# Reshaping a nanobody against an Hpt domain-containing protein

Our target is an Hpt domain-containing protein: MPNVLTTDKDVLLQAIKDHSEAEEHSSRADDVTDSKTQRSAQRLAERIPAYLENCSHNVTIMQEALDRADFEAVAILGHNLRGSGGAFGFQAITDFGAGLELASEDNDLEKARTLLRALSSYLKGIEIPA

Our starting nanobody, numbered sequentially like the target, is: QVQLVESGGGLVQPGGSLRLSCAASGSTFGENAVGWYRQAPGKQRELVAHISVFDRTGYADSVKGRFTISRDNAKNTVYLQMNSLKPEDTAVYYCNEAAYIDYGGRPYVRPANDSWGQGTQVTVSS

Predicted starting complex, target first:
Amino acid sequence: MPNVLTTDKDVLLQAIKDHSEAEEHSSRADDVTDSKTQRSAQRLAERIPAYLENCSHNVTIMQEALDRADFEAVAILGHNLRGSGGAFGFQAITDFGAGLELASEDNDLEKARTLLRALSSYLKGIEIPA
Amino acid sequence: QVQLVESGGGLVQPGGSLRLSCAASGSTFGENAVGWYRQAPGKQRELVAHISVFDRTGYADSVKGRFTISRDNAKNTVYLQMNSLKPEDTAVYYCNEAAYIDYGGRPYVRPANDSWGQGTQVTVSS
Repeated sequence: MPNVLTTDKDVLLQAIKDHSEAEEHSSRADDVTDSKTQRSAQRLAERIPAYLENCSHNVTIMQEALDRADFEAVAILGHNLRGSGGAFGFQAITDFGAGLELASEDNDLEKARTLLRALSSYLKGIEIPA
Repeated sequence: QVQLVESGGGLVQPGGSLRLSCAASGSTFGENAVGWYRQAPGKQRELVAHISVFDRTGYADSVKGRFTISRDNAKNTVYLQMNSLKPEDTAVYYCNEAAYIDYGGRPYVRPANDSWGQGTQVTVSS
């Protein structure tokens, strides 16, 4: 697999676009099943920017919840990240969600904060730095 | 901020092995992916290997099967085990925090910042 060095959001957005187009072109036959699969992938890719923005917002919510030791809120949001990350193509978000959920169940404040900072850094890596 | 210090380089014959260390200071170790990079004289710096926060790894094609990246969180250190070294592996090796995005099963890795350490020299010479 080729390694692609990326330095900004535009390269990632182009990779997302290329992935969606490859899914469309991989179906050479006019199979109805393949067409539905391609339309579903296209619609999911179109939702990625909003999904990532919501993830960033949820990081803020979880940071505030940890300030008041509300591990239940962090566990719920962690569970949602675990369930959604892979579906949007981001295995790392699934991993962060699973880690946050586990840290919250253990009432491990320091681990939860470390994971939130790491998730925040991950999401900033998708965005163009200010 | 995390300060990263590279060590473990040296002079080695072709076919030899070296283990590089990337030691971090500060409380933020483990919050970012880490990449090993190398720069030979007159060439651009290139990514050699990376390891994510969750220990997912990847390698440049030129080193696959010969190099292994790993992390020891107890020691705040990332290692690069380099086996079957070749003259073309001669370079200054650097570690840096990395922005790591794994989209669609493909990793996209870039340096997290512009600040580079002094690196550690690896020379493979007969």

Every structure and binding outcome here is computed rather than measured.

## The CDR3 flanks and neighbouring loops

We begin with Glu31Gln, Tyr108Trp and Arg110Ser. In the starting nanobody, Glu31 forms a salt bridge with target Arg117, Tyr108 rests against target Ala15, and Arg110 hydrogen-bonds to the backbone of target Gly125. This design is predicted to bind far more weakly, and it has no reliable placement. Losing two charged contacts may matter, but we cannot single out a substitution. The starting sequence remains the template, meaning the best design so far, on which the next is built.

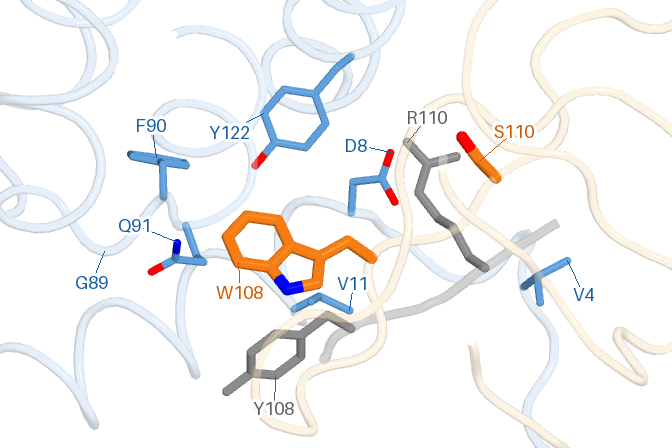
Tyr108Trp and Arg110Ser with target Asp8, Val11 and Tyr122, showing old side chains in gray, new ones in orange and target residues in blue. The close-ups each come from a single predicted structure, whose polar contacts are dashed; the text goes by what most predictions agree on, which may be fewer bonds.

Now take Tyr100Asp alone, replacing a CDR3 tyrosine that only grazes target Tyr122. The result is a much poorer predicted binder, with an uncertain position on the target. So faint a contact does not explain so large a loss.

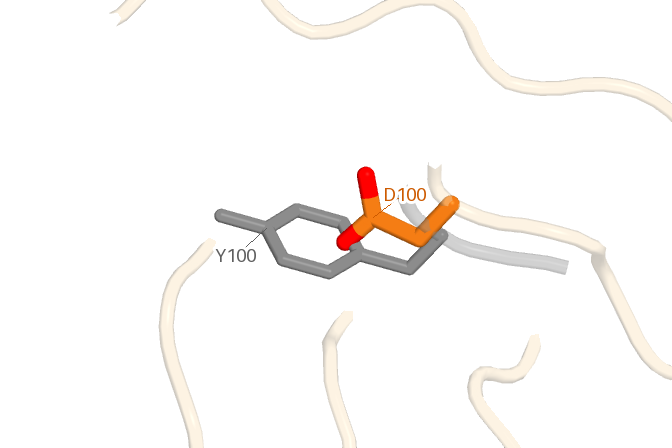
Tyr100Asp, with no target residue near enough to draw.

Next come Phe54Asp, Tyr59Ser and Tyr100Phe. Phe54, in CDR2, lies against target Asp95, Phe96 and Leu115; Tyr59 has no lasting contact, and Tyr100 brushes target Tyr122. Predicted binding is far weaker. We get no dependable structure, though trading a ring for a negative charge beside target Asp95 is a plausible cost.

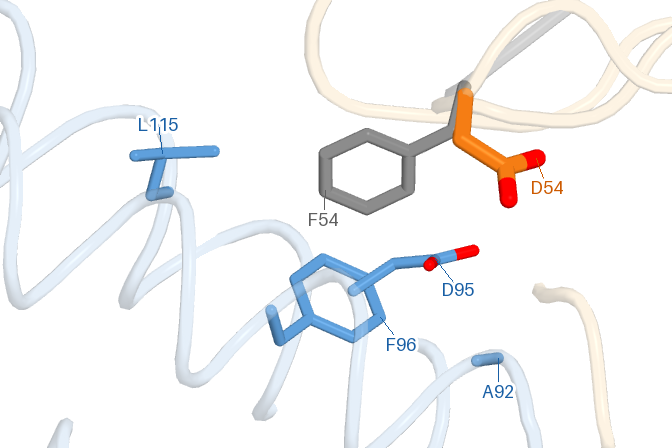
Phe54Asp laid onto the template's pose, with target Asp95, Phe96 and Leu115.

What about Pro107Arg, at a CDR3 proline with no stable partner on the target? This design is predicted to bind much more weakly and cannot be placed with confidence. Proline restricts the backbone, so loop shape may be involved, but the contacts offer no explanation.

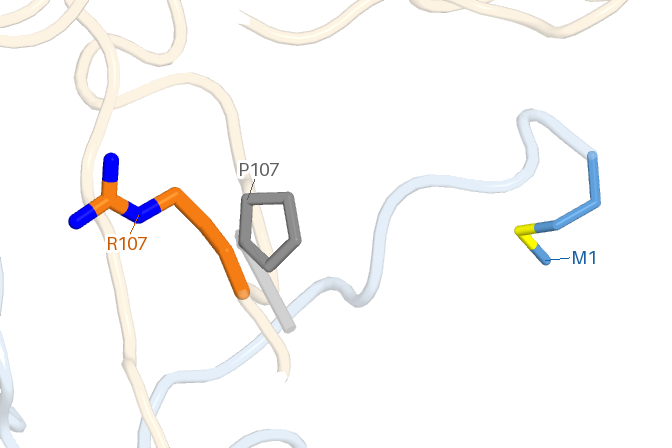
Pro107Arg with target Met1.

We then combine Asn32Thr, Tyr59Arg and Tyr100Asp. Asn32, in CDR1, hydrogen-bonds to target Ser121, while the two tyrosines make little or no contact. Again we have a far poorer predicted binder with an unsettled pose. Tyr100Asp already hurts this template alone, so we learn little about its companions.

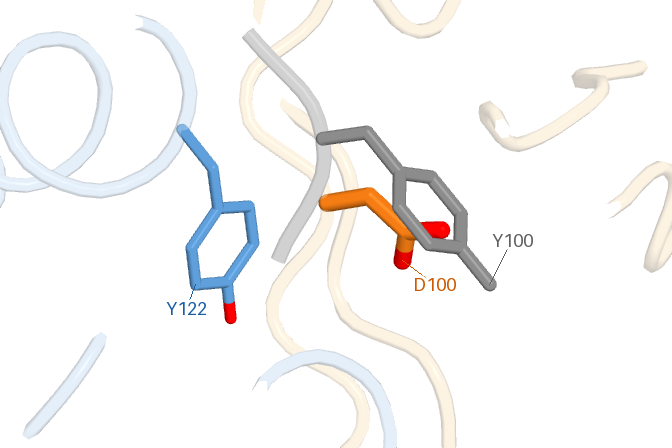
Tyr100Asp with target Tyr122.

## CDR2 and the centre of CDR3

Consider Val53Ile, Asp55Gly and Ala99Phe. Val53 sits against target Ala118; Asp55 and Ala99 have no consistent contact. The design is predicted to bind more weakly. Without a trustworthy pose, we cannot tell whether the added bulk or the flexible glycine is responsible.

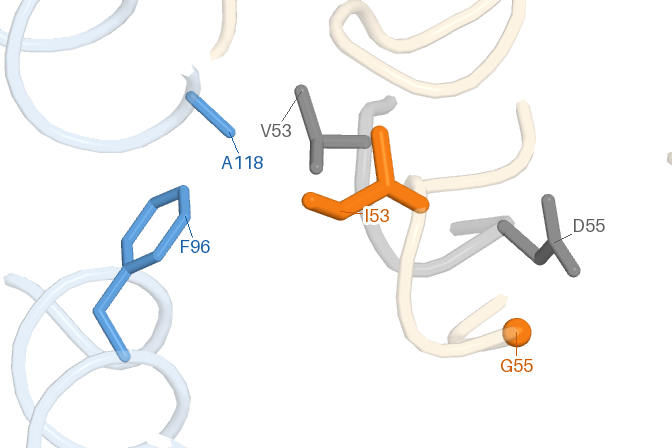
Val53Ile and Asp55Gly with target Phe96 and Ala118.

Now join Val53Ile and Ala99Phe with Asn32Tyr and Gly104Asn. Recall that Val53 meets target Ala118, Ala99 lacks a partner, and Asn32 bonds to target Ser121. Gly104 makes a backbone-to-backbone hydrogen bond with target Gly89. This design is predicted to bind more tightly, and all four substitutions enter the template.

The pose shifts. Ile53 lies against target Phe96, Phe99 skims target Ser121 and Gly125, Tyr32 only brushes Ser121, and Asn104 keeps the backbone bond. Elsewhere, Ile101 gains contact with target Tyr122 while Tyr108 loses target Ala15. Improved hydrophobic packing is a reasonable inference, but the credit belongs to the combination.

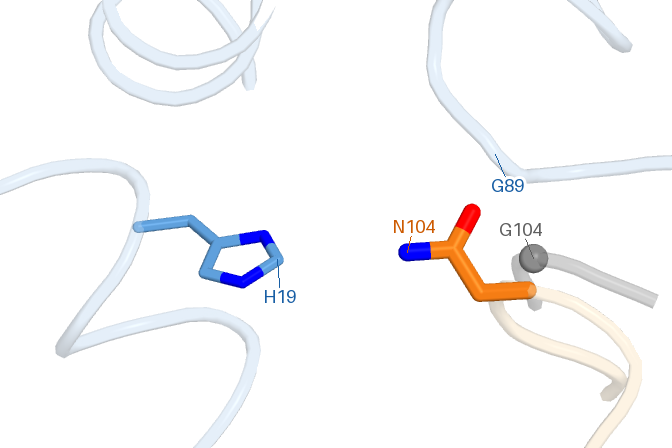
Gly104Asn with target His19 and Gly89.

## The aromatic side chains of CDR2 and CDR3

On this template we make Phe54Lys, Tyr108Phe and Arg110Lys. Phe54 still covers target Asp95, Phe96 and Leu115. Tyr108 now meets target Lys9 and Leu12, and Arg110 lies near the like charge of that lysine. Out comes a much poorer predicted binder, with no reliable pose. Lys54 could in principle pair with target Asp95, but probably makes a poor replacement for the ring's hydrophobic surface.

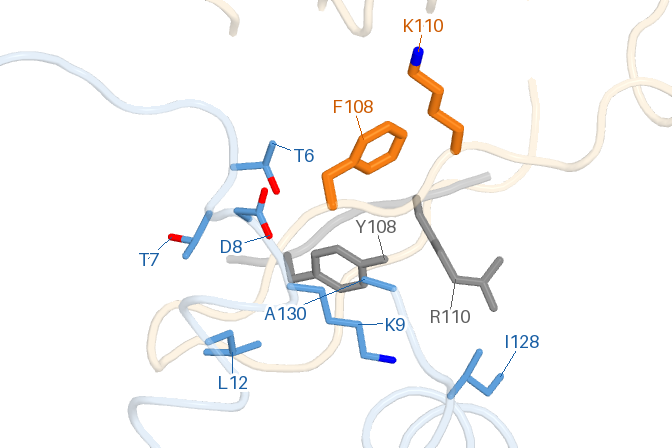
Tyr108Phe and Arg110Lys laid onto the template's pose, with target Asp8, Lys9 and Leu12.

Tyr108Gly, by itself, removes the side chain lying against target Lys9 and Leu12. The nanobody is predicted to bind far more weakly. Gly108 holds no lasting contact, and Ile101 loses its packing against target Tyr122. The ring seems both to cover the target and to support the rest of CDR3.

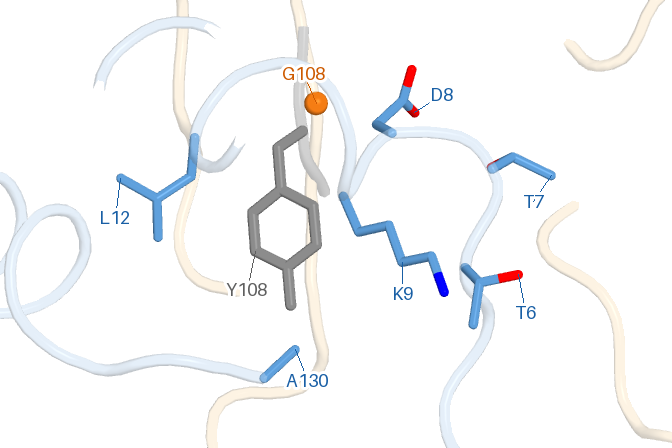
Tyr108Gly with target Asp8, Lys9 and Leu12.

Next we have Phe54Leu, Tyr59Leu and Tyr103Phe. Phe54 occupies its usual patch, and Tyr59 grazes target Leu5. Tyr103 nestles among target Leu12, Ile16, His19, Ile48, Gly89 and Phe90, hydrogen-bonding to the histidine. This is a far poorer predicted binder, and its placement is uncertain. Phenylalanine lacks the hydroxyl for that bond, which may contribute, as may the smaller side chain at position 54.

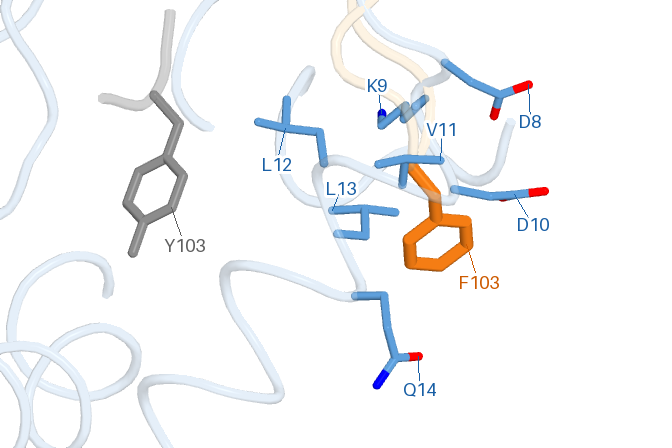
Tyr103Phe laid onto the template's pose, with target Val11, Leu12 and Leu13.

## The CDR2 edge and the length of CDR3

Ser52Asn changes a CDR2 residue with no regular contact on the target. It gives a better predicted binder and becomes part of the template. Asn52 has no steady partner either, so direct contact does not explain the gain. Perhaps it influences the loop's conformation.

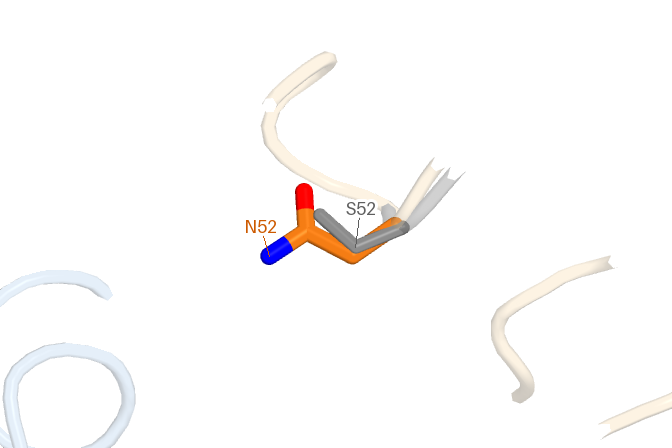
Ser52Asn, with no target residue near enough to draw.

Then we try Arg56Pro, Asp102Glu and Val109Ile. Arg56 touches target Gln91 and forms a salt bridge with target Asp95. Asp102 lightly meets target Gly89, Phe90, Gln91 and Tyr122, and Val109 skims target Val4. The prediction is much weaker binding, without a dependable structure. Proline cannot keep the salt bridge and may distort CDR2, although the CDR3 substitutions could also contribute.

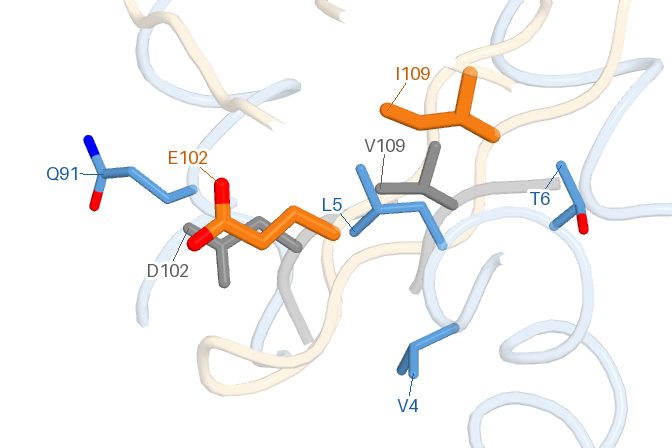
Asp102Glu and Val109Ile with target Val4, Leu5, Thr6 and Gln91.

Glu31Met, Ile53Leu, Phe54Tyr and Tyr103Ile reach across all three loops. Glu31 pairs with target Arg117, Ile53 and Phe54 share target Phe96, and Tyr103 bonds to target His19. Together the substitutions make a far poorer predicted binder that finds no clear pose. Methionine cannot form the salt bridge, nor isoleucine the hydrogen bond, so several losses may be adding up.

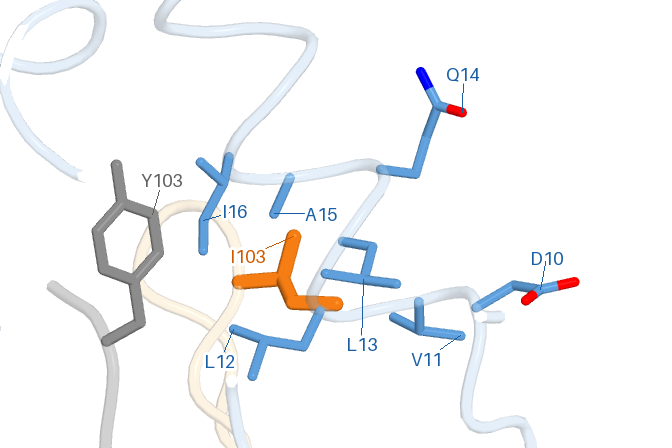
Tyr103Ile laid onto the template's pose, with target Leu12, Ala15 and Ile16.

How about Tyr108Val alone? In the current template, the tyrosine rests on target Val11 and Leu12. This design is predicted to bind more weakly. Val108 makes only glancing contact with target Asp8, suggesting that a short hydrophobic side chain cannot reach the surface the ring covers.

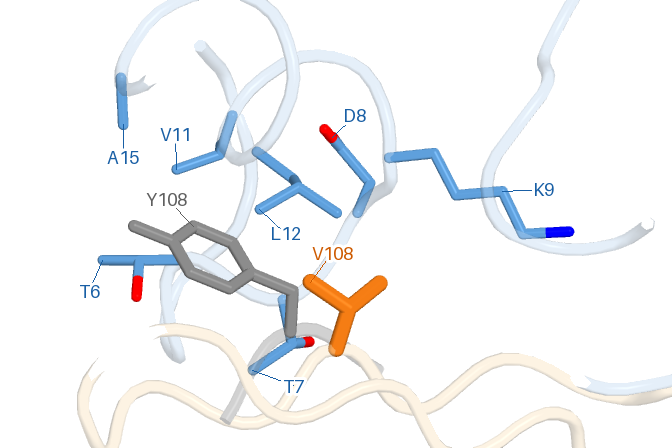
Tyr108Val with target Asp8, Val11, Leu12 and Ala15.

Staying in CDR3, we make Asp102Gly, Asn104Ser and Tyr108Lys. Asp102 has its light contacts around target Phe90, Asn104 hydrogen-bonds to target His19 and Gly89, and Tyr108 covers target Val11 and Leu12. Predicted binding is far weaker, and the new contacts are uncertain. Losing the ring at 108 is a likely contributor, given the glycine and valine results there.

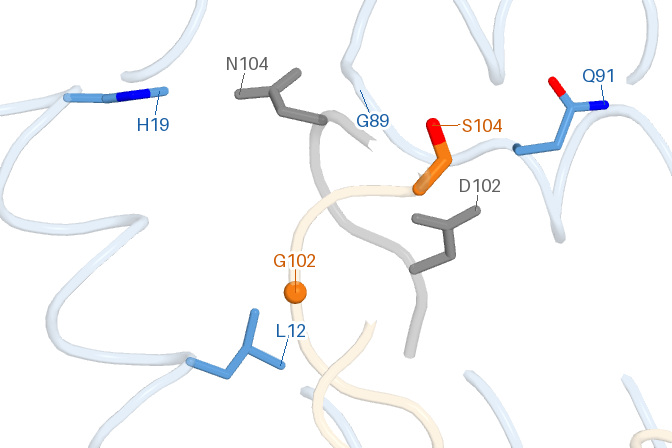
Asp102Gly and Asn104Ser laid onto the template's pose, with target His19, Gly89 and Gln91.

Now take Tyr32Pro, Phe54Ser, Ile101Leu and Asn104Gln. Tyr32 leans on target Ser121, Phe54 covers the patch around target Phe96, and Asn104 bonds to target His19 and Gly89. Ile101 fits among target Leu12, Phe90, Tyr122, Gly125 and Ile126. We get a much poorer predicted binder with no settled placement. Serine probably leaves the Phe54 site underfilled, but any of the four could matter.

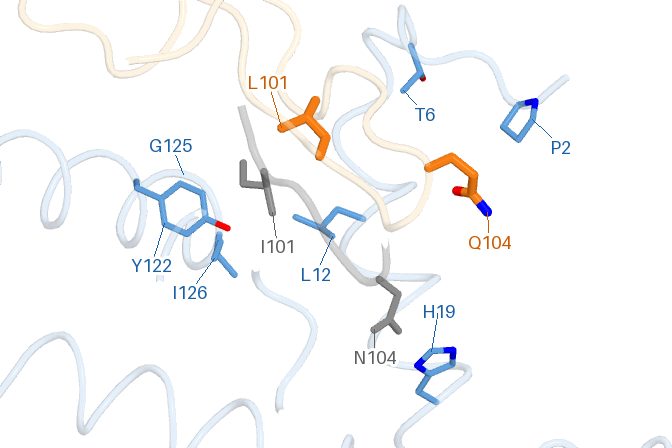
Ile101Leu and Asn104Gln laid onto the template's pose, with target Leu12, His19, Tyr122 and Ile126.

## The rim of the interface

Here we combine Asp55Gly, Tyr100Asp and Pro107Arg. Neither Asp55 nor Pro107 holds a steady contact, and Tyr100 just brushes target Tyr122. The design is predicted to bind more tightly, so the template takes all three substitutions.

Gly55 remains without a partner, Asp100 grazes target Tyr122, and Arg107 just reaches target Thr7. Meanwhile, the unchanged Asp102 settles against target Phe90, hinting at an adjustment in CDR3. Notice that Tyr100Asp and Pro107Arg are each very costly alone in the starting nanobody, and Asp55Gly also appears in a poorer design. Their effects seem to depend on one another, on the substitutions adopted since, or on both.

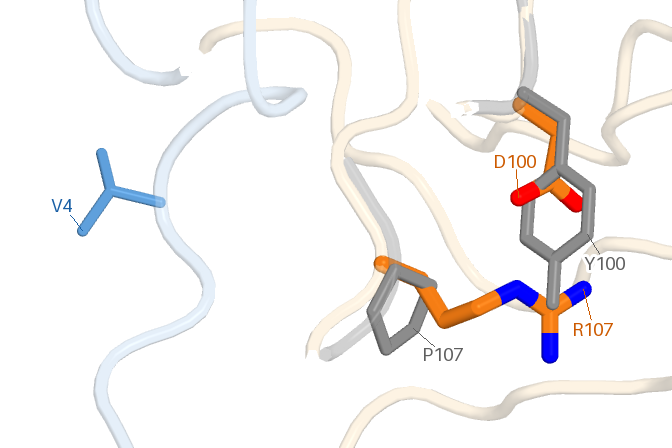
Pro107Arg and Tyr100Asp with target Val4.

## CDR1 and the CDR2 hydrophobic patch

We turn to Glu31Tyr, Tyr32Ser and Phe54Trp. Glu31 pairs with target Arg117, Tyr32 rests on target Ser121, and Phe54 contacts target Asp95, Phe96 and Leu115. This design is predicted to bind far more weakly.

Tyr31 lies against target Thr114 and Arg117 without a salt bridge, Ser32 has no lasting contact, and Trp54 keeps target Asp95 and Phe96 but loses Leu115. Val109 gains a backbone hydrogen bond to target Asp8, while Asp102 loses its packing against target Phe90. The losses presumably outweigh the gains.

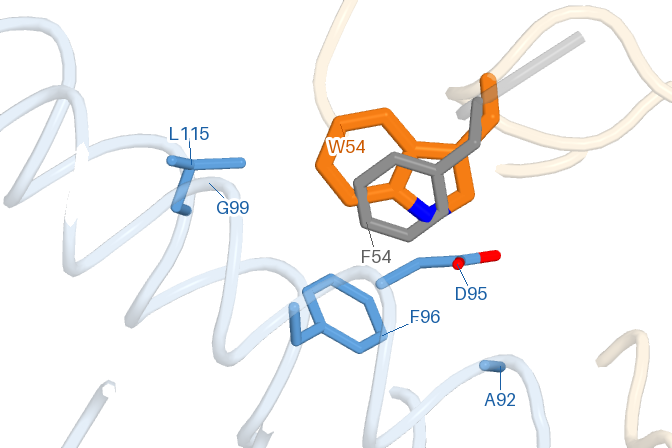
Phe54Trp with target Asp95, Phe96 and Leu115.

## What this target wants from a binder

The best design carries Asn32Tyr, Ser52Asn, Val53Ile, Asp55Gly, Ala99Phe, Tyr100Asp, Gly104Asn and Pro107Arg. It is a far better predicted binder than the start, and its interface is modelled with confidence.

Its sequence is: QVQLVESGGGLVQPGGSLRLSCAASGSTFGEYAVGWYRQAPGKQRELVAHINIFGRTGYADSVKGRFTISRDNAKNTVYLQMNSLKPEDTAVYYCNEAFDIDYNGRRYVRPANDSWGQGTQVTVSS

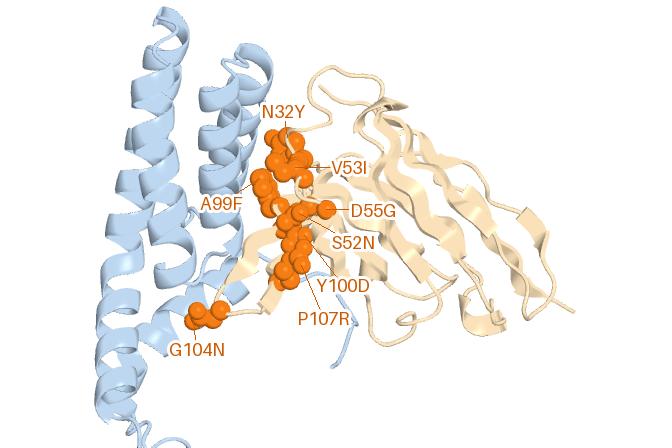
The whole final complex, with the target pale blue, the binder pale orange and side chains that differ from the start as orange spheres.

The predictions favor a hydrophobic centre in CDR3. Ile101 meets target Leu12, Tyr122 and Ile126, while Tyr103 sits among target Leu12, Ile16, Ile48 and Phe90 and hydrogen-bonds to target His19. Tyr108 spreads across target Thr7, Val11, Leu12 and Ala15, and single substitutions support keeping its large ring. In CDR2, the favored pair is Ile53 and Phe54, around target Phe96.

Polar contacts surround this packing in the model. Glu31 offers a negative charge to target Arg117, and Asp102 hydrogen-bonds to target Tyr122 and the backbone of target Gln91 and Ala92. Asn104 and Arg110 bond to the target backbone at Gly89 and Gly125, respectively.

The predictions discourage shrinking Tyr108 and replacing Glu31, Phe54, Tyr103 or Arg110, although those four are only ever changed alongside other residues. At rim positions such as 100 and 107, they favor judging substitutions in context, since one that weakens predicted binding alone can belong to a better combination on another template.